The target is a UTRA domain-containing protein from Enterobacteriaceae, and the sequence used here may cover just one domain of it. Its binding site combines a stretch of beta sheet with a short helix and the neighbouring loops.

Target sequence: QTLAPLIAVTPSTELYRITGWGALEGHKVFYHETYINLEVAPGFIEQLENHSFSSVWEKCYQKETVVKKLIFKPVRMPGDISKYLGGSAGMPAILIEKHRADQQGNIVQIDIEYWRF

The starting binder is a 125-residue nanobody: DVQLVESGGGLVNPGGSLRLSCAASGRTSDIHRYGWFRQAPGKEREFVVAIYKHGLAYDAVSLEGRFTISRDNAKNTVYLQINSLRPEDTAVYYCASTRDSKPTNFGKPSAVDYWGQGTLVTVSS

All structures and binding changes described here are computational predictions, not experimental observations. Residues are numbered sequentially along each chain, not by an antibody scheme.

In the starting model, binder Ala57, Asp59 and Val61 form backbone hydrogen bonds with Thr19, Arg17 and Leu15 of a target strand. Binder Leu56 and Tyr58 cover hydrophobic residues between that strand and the helix, while CDR1 and binder Tyr52 meet the helix at Glu46. Each variant is built on the current lead, initially this starting design.

Asp59Leu, in CDR2, is predicted to bind worse than the current lead. The aspartate holds target Arg17 through both a backbone hydrogen bond and a salt bridge. Leucine is similar in size but uncharged, so losing the salt bridge is a plausible cause, although the variant cannot be placed on the target reliably enough to confirm it.

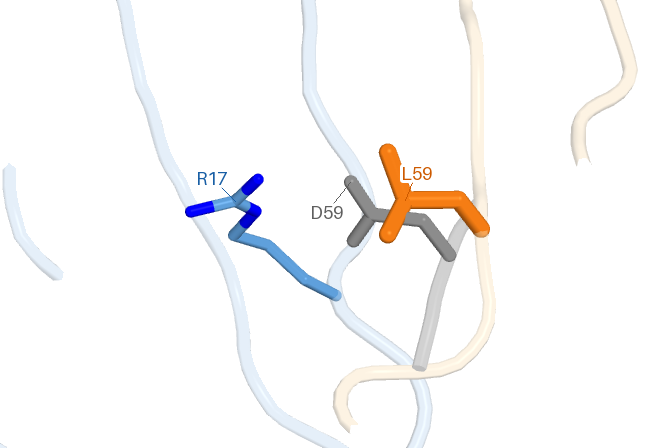
Asp59Leu beside target Arg17, with the old side chain in gray, the new one in orange and the target residue in blue. Here and below, any dashes link polar atoms that lie close in one sampled model; the discussion ignores those that don't recur across predictions.

Variant Asp59Phe has lower predicted affinity than the current lead. An aromatic ring replaces the carboxylate that pairs with target Arg17, again removing the complementary charge. The modelled complex is too uncertain to show what the ring touches.

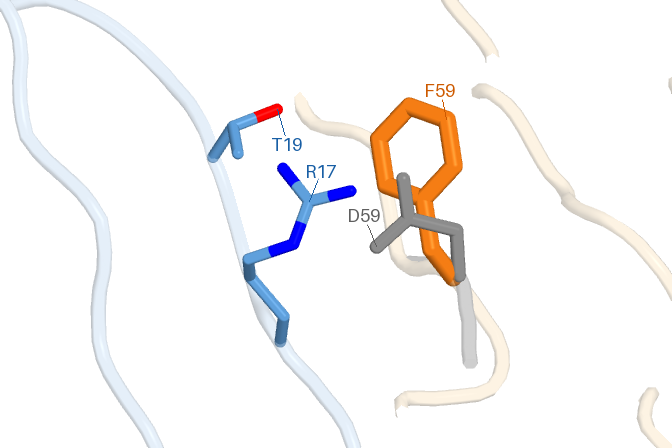
Asp59Phe with target Arg17 and Thr19.

For modelled binding, His32Gln in CDR1 makes little difference. The histidine rests against target Glu46, whereas glutamine finds no lasting partner. That contact appears dispensable, and the lead is unchanged.

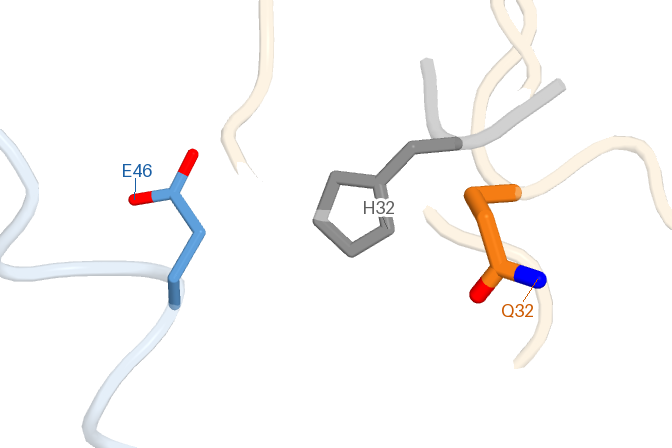
His32Gln with target Glu46.

Leu56Val, in CDR2, yields a binder expected to hold the target about as firmly as the current lead. Leucine lies against target Ile18 and Leu48, while the shorter valine only grazes Ile18, Thr19 and Ile45. Close packing here seems to contribute little, and leucine stays.

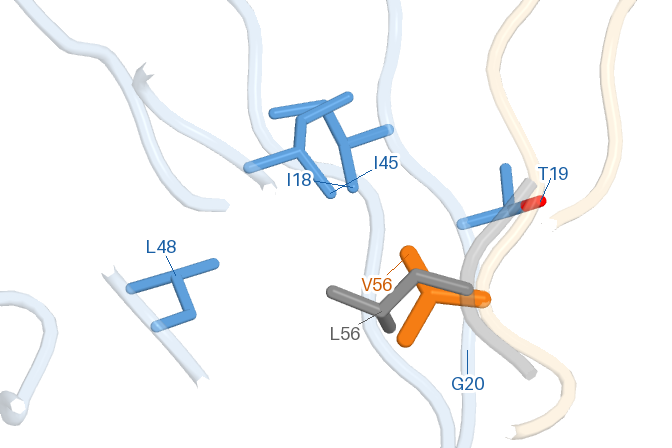
Leu56Val among target Ile18, Thr19, Gly20, Ile45 and Leu48.

Asp59Tyr comes out worse than the current lead in the prediction. Tyrosine offers a hydroxyl for hydrogen bonding but cannot reproduce the salt bridge to target Arg17. No dependable binding geometry emerges, so the missing charge is only an inferred cause, and the aspartate is retained.

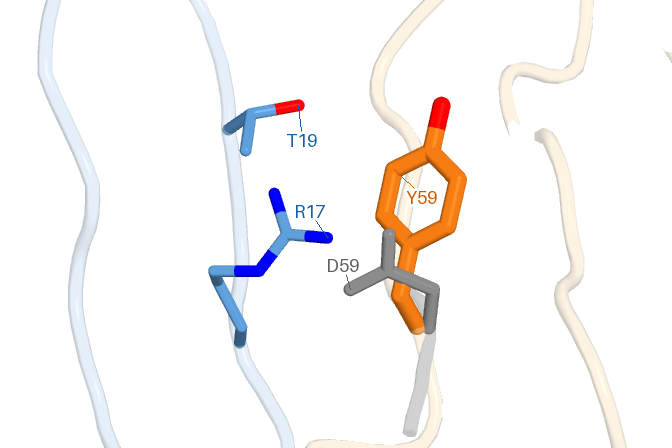
Asp59Tyr with target Arg17 and Thr19.

Variant Gly107Asn, in CDR3, has higher predicted affinity than the current lead. Glycine hardly reaches target Tyr16, whereas asparagine both packs against it and forms a hydrogen bond with it. Nearby, binder Asn105 gains a hydrogen bond to the backbone of target Gly43. The benefit probably comes from anchoring CDR3 to both the strand and the loop before the helix, and the substitution is carried forward.

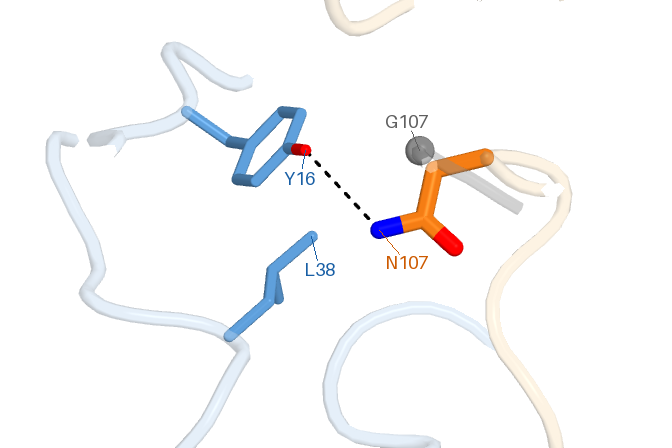
Gly107Asn with target Tyr16 and Leu38.

For computed binding, Gly55Ala in CDR2 is roughly neutral. Glycine brushes target Thr19, and alanine adds only a glancing contact with target Trp21. Binder His54 also loses its packing against target Glu49. These changes bring no net advantage, so glycine remains.

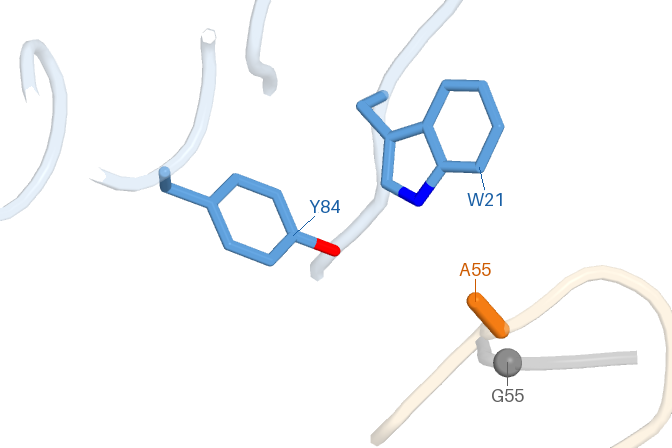
Gly55Ala with target Trp21 and Tyr84.

Asp59Phe, now made alongside Asn107, yields a binder predicted to grip less firmly than the current lead. Here the contacts can be read: phenylalanine keeps the backbone hydrogen bond to target Arg17 and lies against Arg17 and Thr19, but the salt bridge is gone. This suggests that added packing cannot repay the lost charge pair, in keeping with the leucine and tyrosine results.

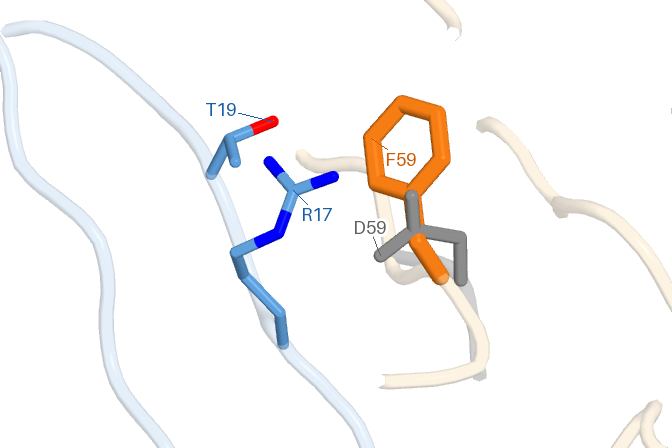
Asp59Phe shown against target Arg17 and Thr19.

Ala57Thr, in CDR2, is predicted to bind better than the current lead. Both residues make the same backbone hydrogen bond with target Thr19, so the contacts do not explain the gain. Threonine is beta-branched and favors extended backbone conformations, which might steady this segment along the target strand. It joins Asn107 in the lead.

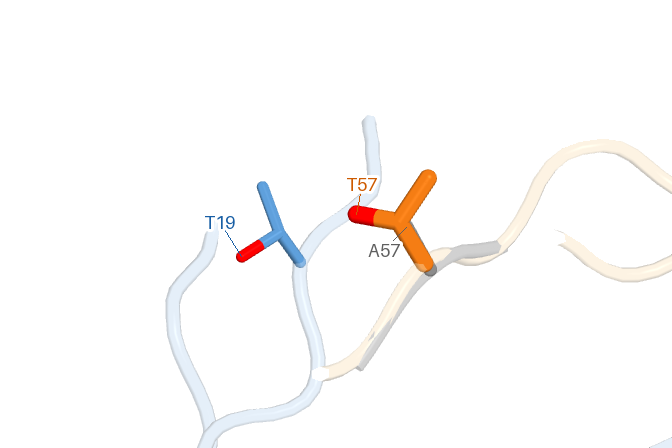
Ala57Thr with target Thr19.

Variant Leu56Tyr has a computed affinity similar to that of the current lead. In this background leucine packs against target Ile18, while tyrosine also reaches target Gly20, His32, Leu48 and Phe53. With neither the smaller valine nor the larger tyrosine shifting the outcome, the position appears tolerant of size, and a wider footprint need not improve a design. Leucine is kept.

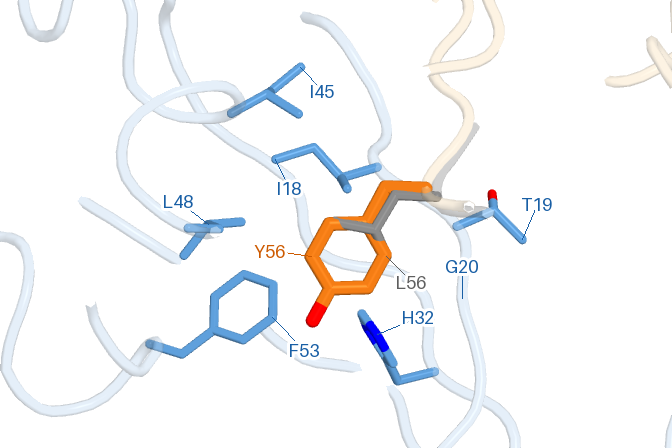
Leu56Tyr among target Ile18, Gly20, His32, Leu48 and Phe53.

For predicted binding, Tyr58Leu in CDR2 is a large improvement on the current lead. Tyrosine contacts target Tyr16, Ile18 and Ile45, and leucine keeps Tyr16 and Ile45 while giving up Ile18. The surrounding interface adjusts as well. Binder Arg33 moves its salt bridge from target Glu46 to Glu49, binder Lys53 comes to rest against Glu49, and binder Asp59 adds packing against target Arg17.

One reading is that the more compact leucine fits better between the target's strand and helix, letting its neighbours settle on either side. The substitution accounts for the gain, but which of the altered contacts matters most cannot be separated out. Leu58 is carried forward with Thr57 and Asn107.

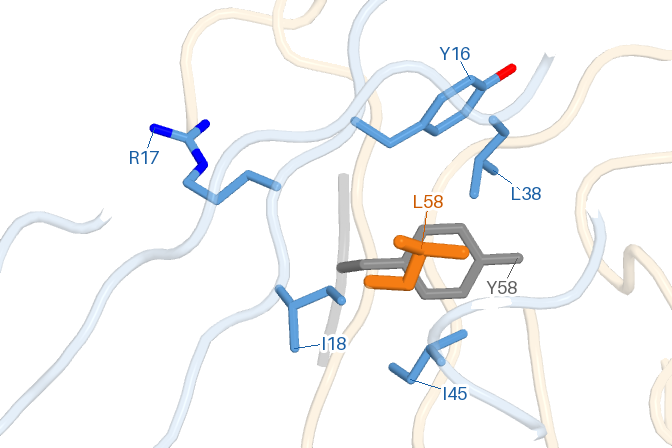
Tyr58Leu among target Tyr16, Arg17, Ile18, Leu38 and Ile45.

Asn105Asp, in CDR3, gives a binder expected to hold on about as well as the current lead. Aspartate has nearly the same shape and preserves both the packing against target Pro42 and the hydrogen bond to the Gly43 backbone, but it brings a negative charge near target Glu46. Binder His54 gains contact with target Ile45, while binder Lys53 leaves target Glu49. Any repulsion seems small or offset, and asparagine stays.

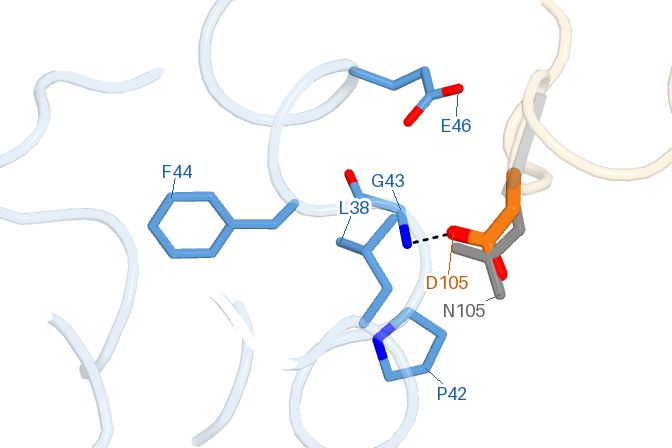
Asn105Asp with target Leu38, Pro42, Gly43, Phe44 and Glu46.

Arg33Asn, in CDR1, is about level with the current lead in the prediction. Arginine lies against target Glu46 and forms a salt bridge with Glu49, whereas asparagine makes no persistent contact. Binder Lys53 also loses Glu49, but binder His32 and Ser101 gain hydrogen bonds to that glutamate, and binder His54 picks up target Ile45. These replacements may explain why the salt bridge can be spared. The lead keeps arginine.

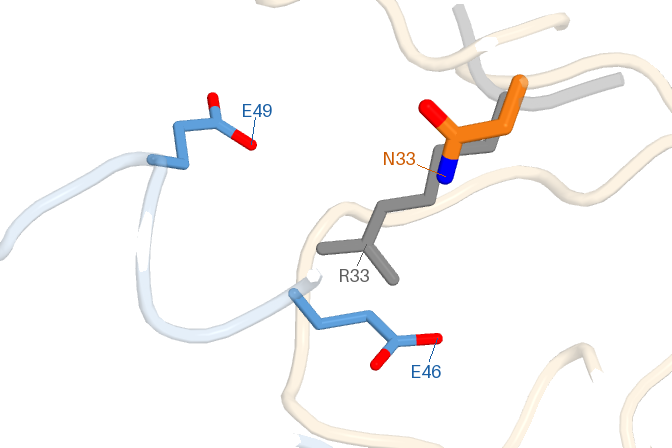
Arg33Asn with target Glu46 and Glu49.

Variant Asn107Glu shows much the same modelled affinity as the current lead. Glutamate retains the asparagine's packing against target Tyr16 and Leu38, but loses the hydrogen bond to Tyr16 and sits near the similarly charged target Glu46. This suggests that the earlier gain over glycine owes more to filling the space than to that particular hydrogen bond. Asn107 remains.

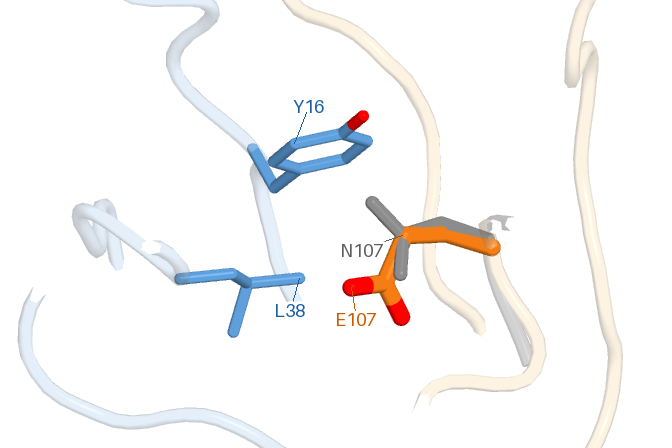
Asn107Glu with target Tyr16 and Leu38.

For predicted binding, Leu58Arg is harmful relative to the current lead. Arginine still touches target Tyr16 and Ile45 and even adds a salt bridge to Glu46. However, binder Asn105 loses its hold on target Pro42 and Gly43, and binder Asn107 no longer packs against Tyr16. A long, charged side chain in this hydrophobic spot may unsettle CDR3 at a cost the new salt bridge does not cover, and leucine stays.

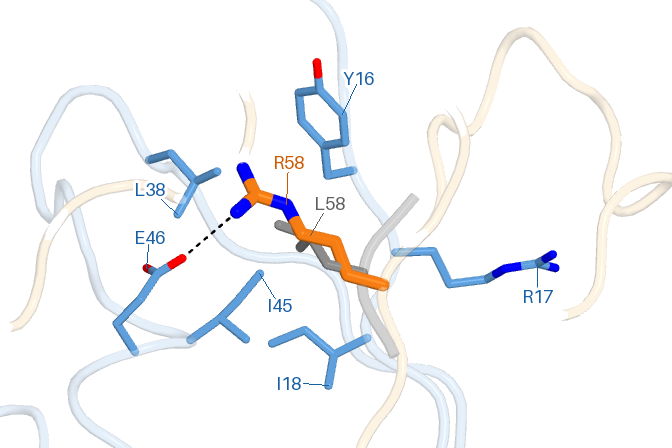
Leu58Arg among target Tyr16, Ile18, Leu38, Ile45 and Glu46.

Tyr52Ser, in CDR2, yields a binder computed to grip less firmly than the current lead. Tyrosine lies against Ile45 and Glu46 of the target helix and forms a hydrogen bond with Glu46. Serine maintains no contact with the target, and binder Lys53 loses target Glu49 too. Both side chains carry a hydroxyl, so the reach and packing surface of the ring are probably what matter. Tyrosine is retained.

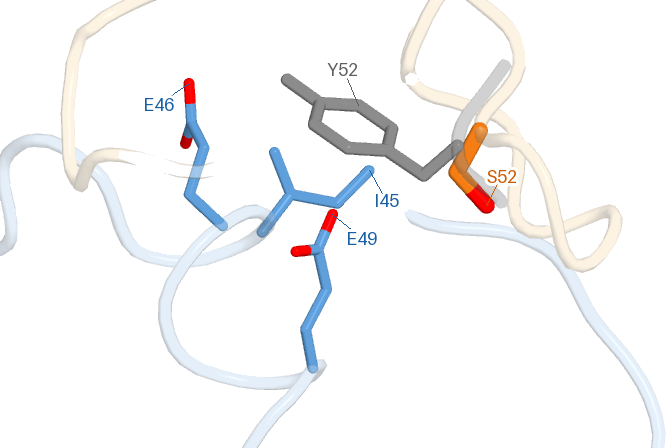
Tyr52Ser with target Ile45, Glu46 and Glu49.

Thr104Ser, in CDR3, is predicted to be roughly equivalent to the current lead. Either residue only skims target Gly43 and Glu46, so the threonine methyl group seems to do little at the interface. The substitution is not adopted.

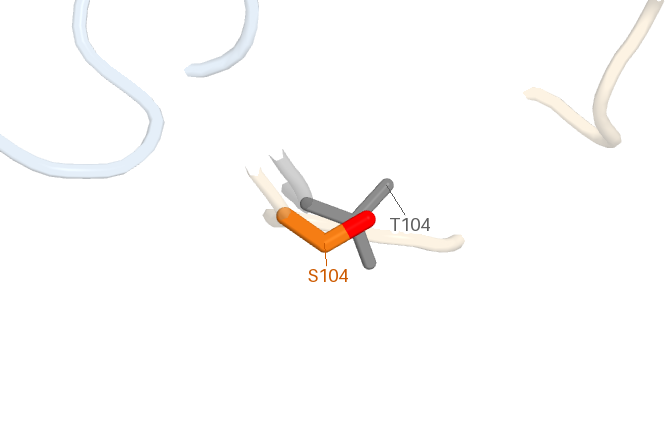
Thr104Ser, with no target residue near enough to be drawn.

The best design overall is Ala57Thr + Tyr58Leu + Gly107Asn. It is predicted to bind far better than the starting nanobody, and its interface is modelled with confidence.

Final sequence: DVQLVESGGGLVNPGGSLRLSCAASGRTSDIHRYGWFRQAPGKEREFVVAIYKHGLTLDAVSLEGRFTISRDNAKNTVYLQINSLRPEDTAVYYCASTRDSKPTNFNKPSAVDYWGQGTLVTVSS

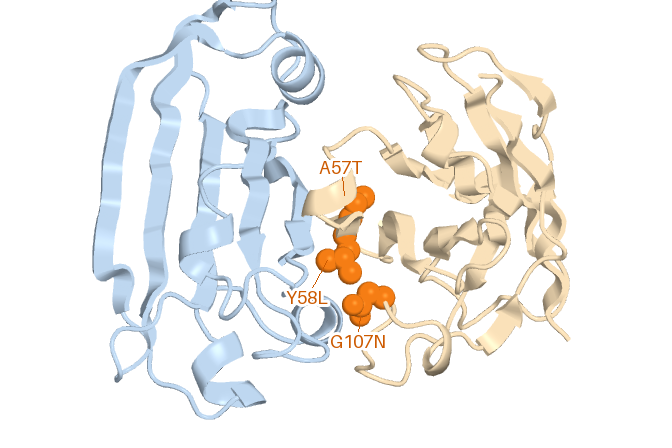
The final complex, with the target in pale blue, the binder in pale orange and the side chains that differ from the start as orange spheres.

The predictions favor a binder that pairs its backbone with the target strand through positions 57, 59 and 61 while also covering the adjacent helix. Along that strand, they prefer threonine to alanine at binder position 57 and want aspartate at 59, opposite target Arg17. Position 58 does best with leucine, a compact hydrophobic side chain against target Tyr16 and Ile45. On the helix side, binder Tyr52 supplies a ring and hydroxyl that reach target Ile45 and Glu46. In CDR3, position 107 benefits from a side chain that packs against target Tyr16 and Leu38, with asparagine and glutamate faring similarly.

The changes to avoid, by these predictions, are leucine or aromatic residues at binder position 59, tyrosine or arginine at 58, shortening Tyr52 to serine, and glycine at 107. Binder positions 32, 33, 55, 56, 104 and 105 tolerate the substitutions tried without gaining from them. Extra packing or a new salt bridge does not by itself raise predicted affinity at this site, so each is best judged by what happens to the rest of the interface.